Designing a minibinder for an HPt domain-containing protein from Polaromonas

How can a small protein cover exposed hydrocarbon while accommodating the polar groups around it? The site on this target, an HPt domain-containing protein from Polaromonas, poses that problem: its helices mix aromatic rings and leucines with threonines, glutamines and charged side chains. All structures and binding effects here are model predictions, and experiments might show something different.

Target sequence: MSTQQQLFQQFLDEQRREYGRSLPGKLGQIEAQWRLAAAVPSAAEPLAQLERLAHTLAGTAGTLGYMATGHAAKALELLLQEAAQAGAGGPGLHAEIERAICCLQDSLPDAAVVPPGAPTQTPDNSPDNPKAAT

Starting binder: SSSLEELLDQIPDSDIKSLVKEILKNGFNKSAYKKLKKIGKKMKIPDEYVDSILYLFYDIEDDEDDYYLFISIIIAALKNPEFLKILLSNQ

At the start, binder helix 4 lies against target T56 and T63, while helices 5 and 6 cover target F8, F11, L12 and their neighbours. Binder D63 and D66 form salt bridges with target K26. Each variant is made from, and compared with, the incumbent, meaning the best design so far.

1. Binder S72 grazes target F11, and binder N80, in a loop, grazes target Q4. Is S to H at position 72, with N to T at position 80, expected to increase affinity? Result: No; a large decrease is expected. The variant has no reliable bound pose, so contacts cannot show which substitution is responsible.

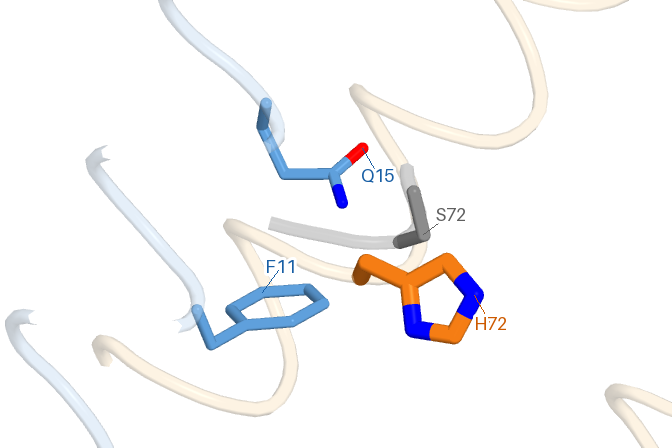
S to H at binder position 72, with the old side chain gray, the new one orange, and target F11 and Q15 blue. Each close-up shows one of several predicted models, with close polar atoms joined by dashes; a bond that most other predictions lack is treated as absent in the text.

2. Binder A76 in helix 5 rests on target F8 and F11, and binder F83 in helix 6 on target Q4, Q5 and F8. What do A to E at position 76 and F to N at position 83 do to binding? Result: They are predicted to improve it, and both are kept. E76 retains both aromatic partners, while N83 touches only target F8. Binder N80 gains a hydrogen bond to target Q4, and binder L87 reaches target F8. Removing the bulky ring may let its neighbours settle closer, though neither substitution is tested alone.

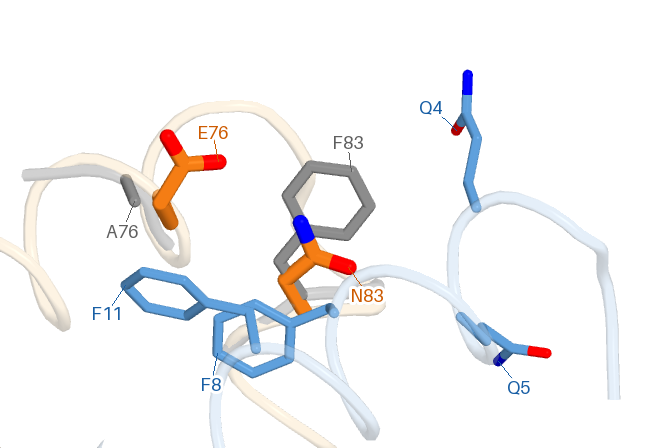
F to N at position 83 and A to E at position 76, with target Q4, Q5, F8 and F11.

3. Binder Y58 in helix 4 has no lasting target contact, while binder I73 in helix 5 sits against target L12 and Q15. Can a variant with Y to T at position 58 and I to F at position 73 out-bind the incumbent? Result: No, it is predicted to fall far short. No dependable pose emerges. A ring may be too large at position 73, but losing the tyrosine could also matter.

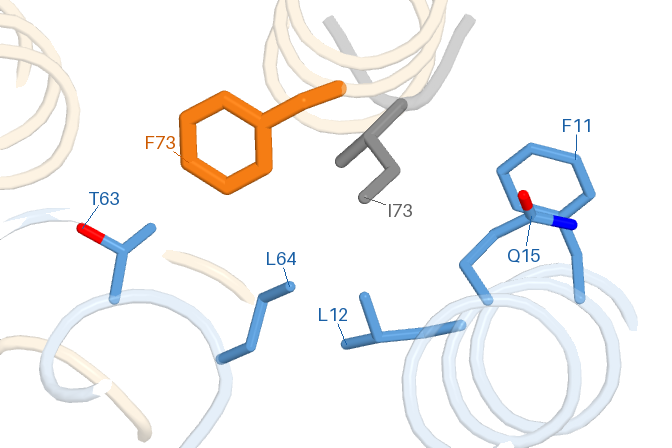
I to F at position 73, with target F11, L12, Q15, T63 and L64.

4. Binder L56 in helix 4 leans on target T63, and binder S72 in helix 5 skims target F11. Is L to I at position 56, with S to K at position 72, expected to raise affinity? Result: Yes, an increase is expected, and both carry forward. I56 stays on target T63, while K72 lightly touches target F11, Q15 and E18. A long, positive side chain near that glutamate may help, although its effect cannot be separated from the isoleucine's.

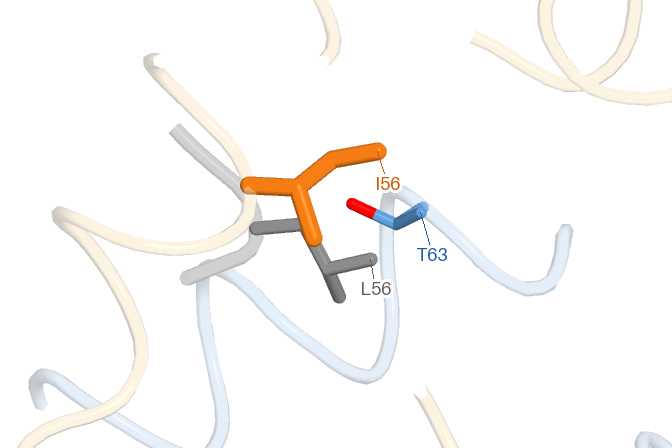
L to I at position 56, with target T63.

5. Binder K72 brushes target F11, Q15 and E18, and binder I73 contacts target L12 and Q15. How do K to Q at position 72 and I to T at position 73 affect binding? Result: They impair predicted binding. Q72 no longer reaches target E18, and T73 leaves target L12 to touch target F11 and hydrogen-bond to target Q15. The new bond probably does not repay the lost charge and hydrophobic cover.

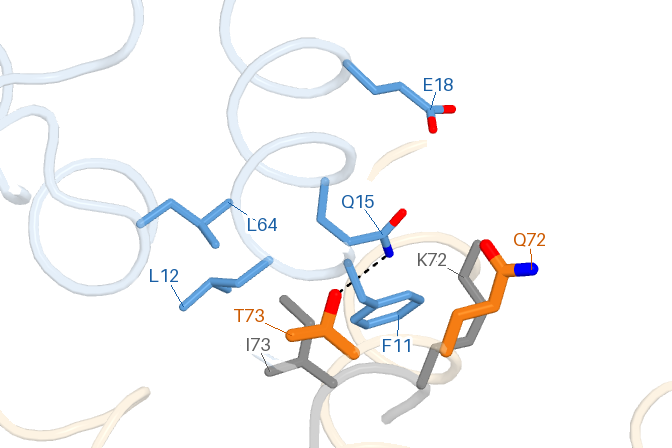
I to T at position 73 and K to Q at position 72, with target F11, L12, Q15 and E18.

6. Binder D59 in helix 4 lies against target G59, and binder N83 against target F8. Can a variant with D to N at position 59 and N to I at position 83 out-bind the incumbent? Result: No, its computed binding is far weaker. N59 hydrogen-bonds to target H55 and makes a backbone hydrogen bond with target T56, while I83 stays on target F8. However, binder I56, I86 and L87 lose their packing against target T63, F8 and L12, respectively, which plausibly outweighs the polar gains.

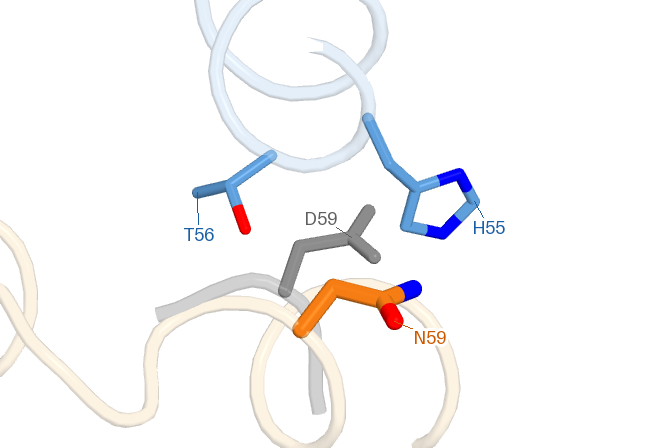
D to N at position 59, with target H55 and T56.

7. Binder A77 in helix 5 and binder N83 both touch target F8. Is A to Q at position 77, with N to D at position 83, expected to increase affinity? Result: No; a steep drop is expected. The binder cannot be placed with confidence. Glutamine may crowd the target's ring, or aspartate may bring an unwelcome charge beside it.

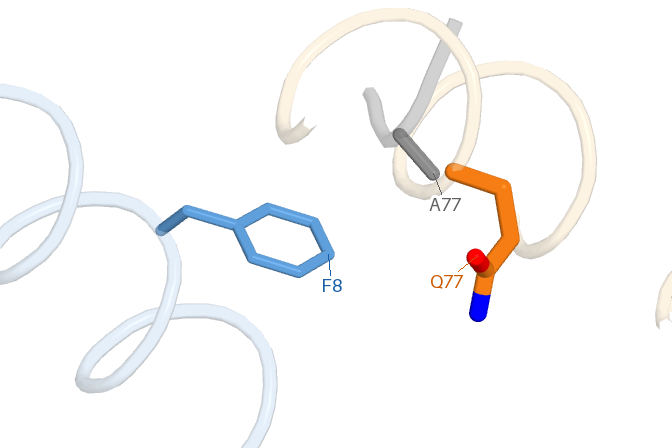
A to Q at position 77, with target F8.

8. Binder K72 skims target F11, Q15 and E18, and binder loop residue N90 skims target L12, R16 and G65. What do K to N at position 72 and N to R at position 90 do to binding? Result: They are predicted to impair it. R90 rests on target T63 and hydrogen-bonds to the backbone of target G62 and T63. N72 grazes only target F11, and binder L69 loses target Q15. As in variant 5, removing the lysine may be costly.

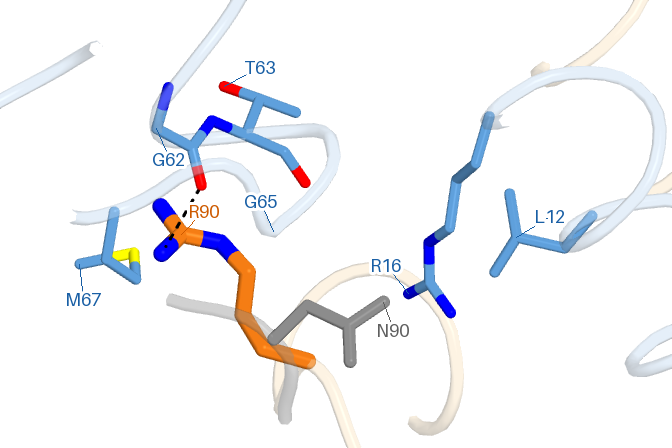
N to R at position 90, with target L12, R16, G62, T63 and G65.

9. Binder E76 lies across target F8 and F11, while binder N90 just reaches target L12, R16 and G65. Can a variant with E to K at position 76 and N to F at position 90 out-bind the incumbent? Result: No, the prediction is roughly a tie, and neither is kept. K76 retains both rings, suggesting that the side chain's hydrocarbon stem matters more than its charge. F90 meets target R16, L64, G65 and G117 without evident net benefit.

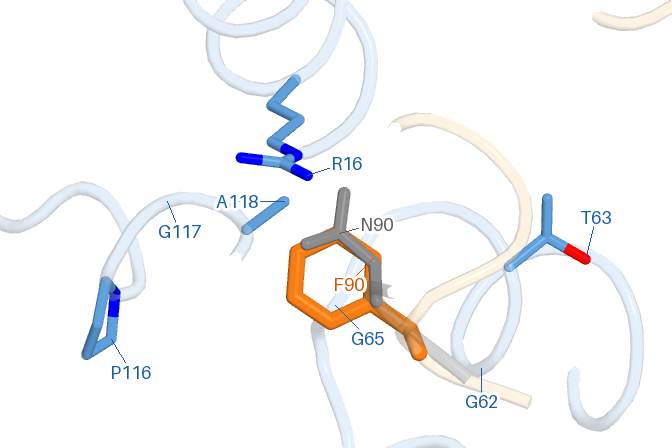
N to F at position 90, with target R16, T63, G65 and G117.

10. Binder L88 in helix 6 makes no persistent target contact. Is L to F at position 88 expected to increase affinity? Result: Yes, an increase is expected, and the variant becomes the incumbent. F88 grazes target T63, and binder D59 gains contact with target H55. This substitution alone earns the credit, but so light a touch hardly explains the gain; the ring may help seat the binder's helices.

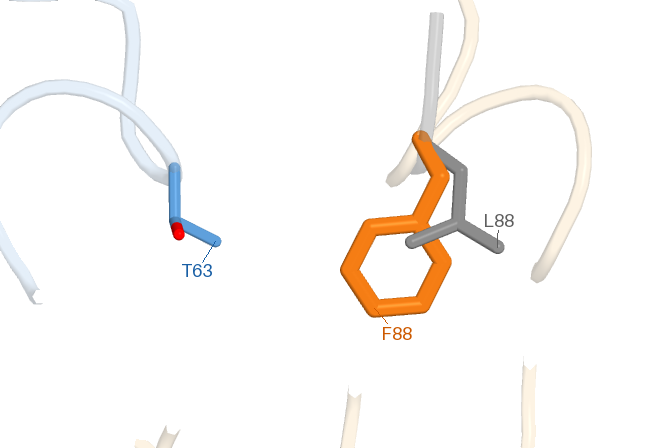
L to F at position 88, with target T63.

11. Binder D59 now hydrogen-bonds to target H55 and has a backbone hydrogen bond with target T56. Binder I60 touches target T56 and T60, and binder L69 in helix 5 touches target Q15, E18 and Y19. How do D to A at position 59, I to A at position 60 and L to M at position 69 affect binding? Result: They improve modelled binding, and all three are kept. A59 preserves the backbone bond and rests on target G59, A60 only brushes the two threonines, and M69 keeps leucine's partners. Binder Y55, Y58 and I73 gain target G59, H55 and F11, respectively. Binder K72 loses a hydrogen bond to target Q15 and a salt bridge to target E18, both present in the previous incumbent. Smaller side chains may let helix 4 approach more closely, though flexible methionine could also contribute.

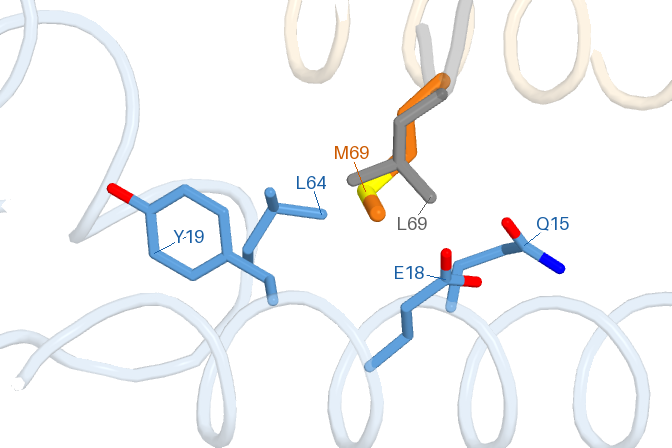
L to M at position 69, with target Q15, E18, Y19 and L64.

12. Binder A77 sits against target F8, and binder F88 now rests on target T63. Can a variant with A to R at position 77 and F to Y at position 88 out-bind the incumbent? Result: No, it is expected to fall far short. No trustworthy pose is found. Together with variant 7, this suggests little room at position 77, although both variants carry a second substitution.

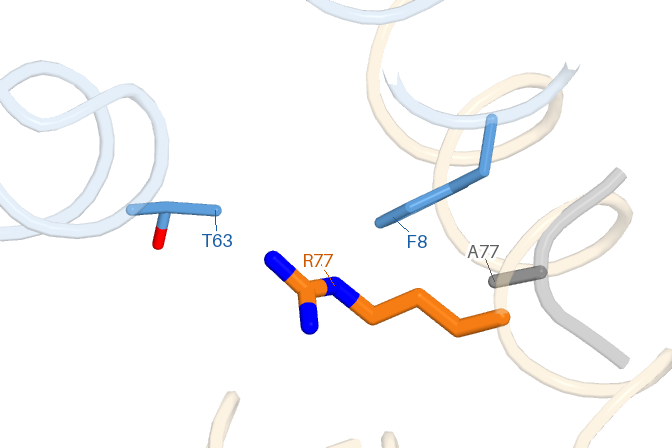
A to R at position 77, with target F8 and T63.

13. Binder I56 contacts target T63. Is I to V at position 56 expected to increase affinity? Result: No; essentially no change is expected, so isoleucine stays. V56 touches the same threonine, suggesting that isoleucine's extra carbon is dispensable.

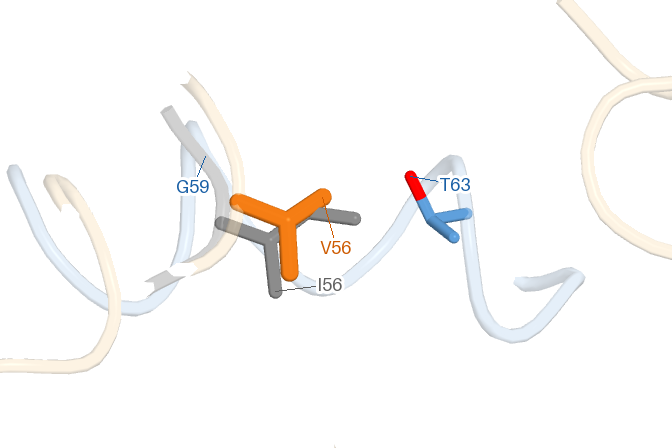
I to V at position 56, with target G59 and T63.

14. Binder L4, S14 and F57, in helices 1, 2 and 4, lack stable target contacts. What do L to Y at position 4, S to P at position 14 and F to L at position 57 do to binding? Result: They have no appreciable predicted effect and are dropped. Binder E82 gains a hydrogen bond to target Q5, but none of the new residues engages the target, which probably explains the tie.

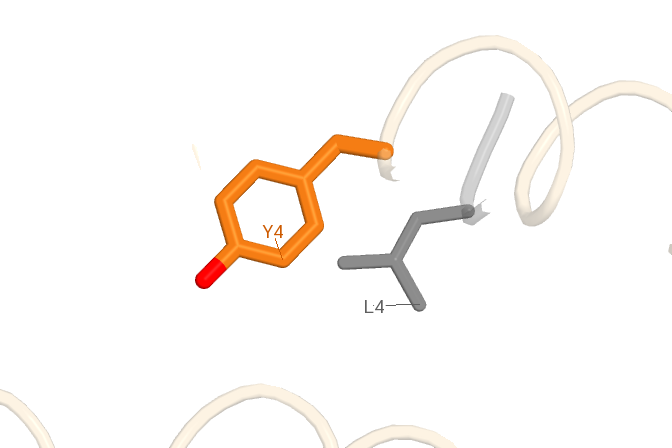
L to Y at position 4, with no target residue near enough to draw.

15. Binder I53 in helix 4 has no regular target partner, while binder N80 hydrogen-bonds to target Q4. Can a variant with I to S at position 53 and N to D at position 80 out-bind the incumbent? Result: No, computed binding is about equal, and the incumbent stands. D80 touches target Q4 and hydrogen-bonds to target Q5, while binder I73 trades target L12 for target F8. These exchanges may roughly cancel.

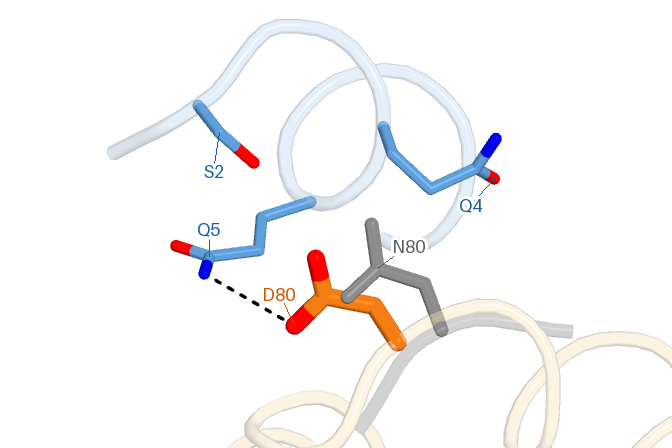
N to D at position 80, with target S2, Q4 and Q5.

16. Binder L87 contacts target F8, L12 and T63 and makes a backbone hydrogen bond with target R16. The binder's terminal Q91 grazes target T63. Is L to W at position 87, with Q to A at position 91, expected to increase affinity? Result: No; little or no change is expected, and neither is kept. W87 still covers target F8 and L12 and hydrogen-bonds to target T63. The bond to target R16 disappears, and binder positions 88 and 91 lose target T63, so gains and losses may balance.

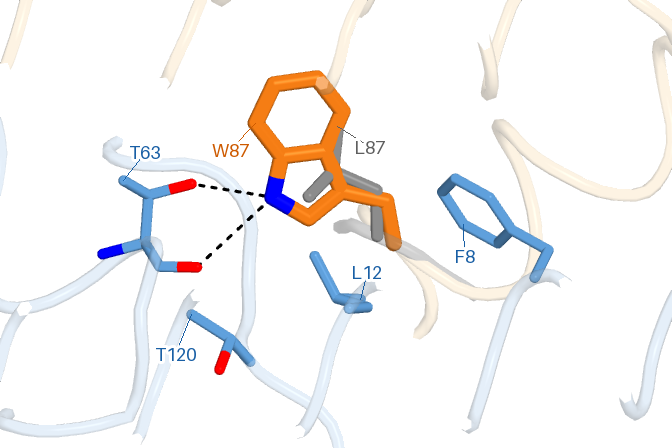
L to W at position 87, with target F8, L12, T63 and T120.

The best design overall is variant 11, which differs from the start by carrying I56, A59, A60, M69, K72, E76, N83 and F88. Its interface is modelled with confidence, and it is predicted to bind far better than the starting binder.

Final binder: SSSLEELLDQIPDSDIKSLVKEILKNGFNKSAYKKLKKIGKKMKIPDEYVDSILYIFYAAEDDEDDYYMFIKIIIEALKNPENLKILFSNQ

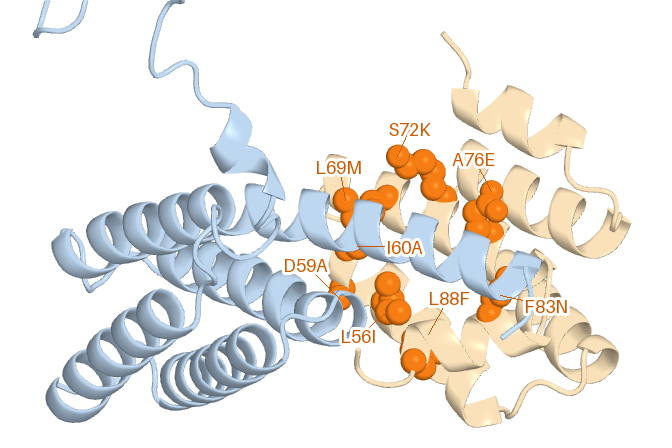
The final complex, with the target pale blue, the binder pale orange, and side chains that differ from the start as orange spheres.

The predictions favor hydrophobic cover from binder helices 5 and 6: I73, A77, I86 and L87 over the patch formed by target F8, F11 and L12, with M69 against target Y19 and F70 against target T60, T63 and L64. Beside target T63, they favor phenylalanine at binder position 88, the only gain traced to a single substitution, and accept isoleucine or valine at position 56. Alanines at positions 59 and 60, lysine at 72 and asparagine at 83 all arrive in favorable combinations, while position 76 appears to tolerate either charge. At the polar edges, binder D63 and D66 pair with target K26, and binder N80 with target Q4.

With the caution that the evidence comes from paired substitutions, the predictions argue against enlarging binder A77, making binder I73 aromatic or polar, replacing binder K72 with a neutral amide, or gaining hydrogen bonds at the expense of hydrophobic packing.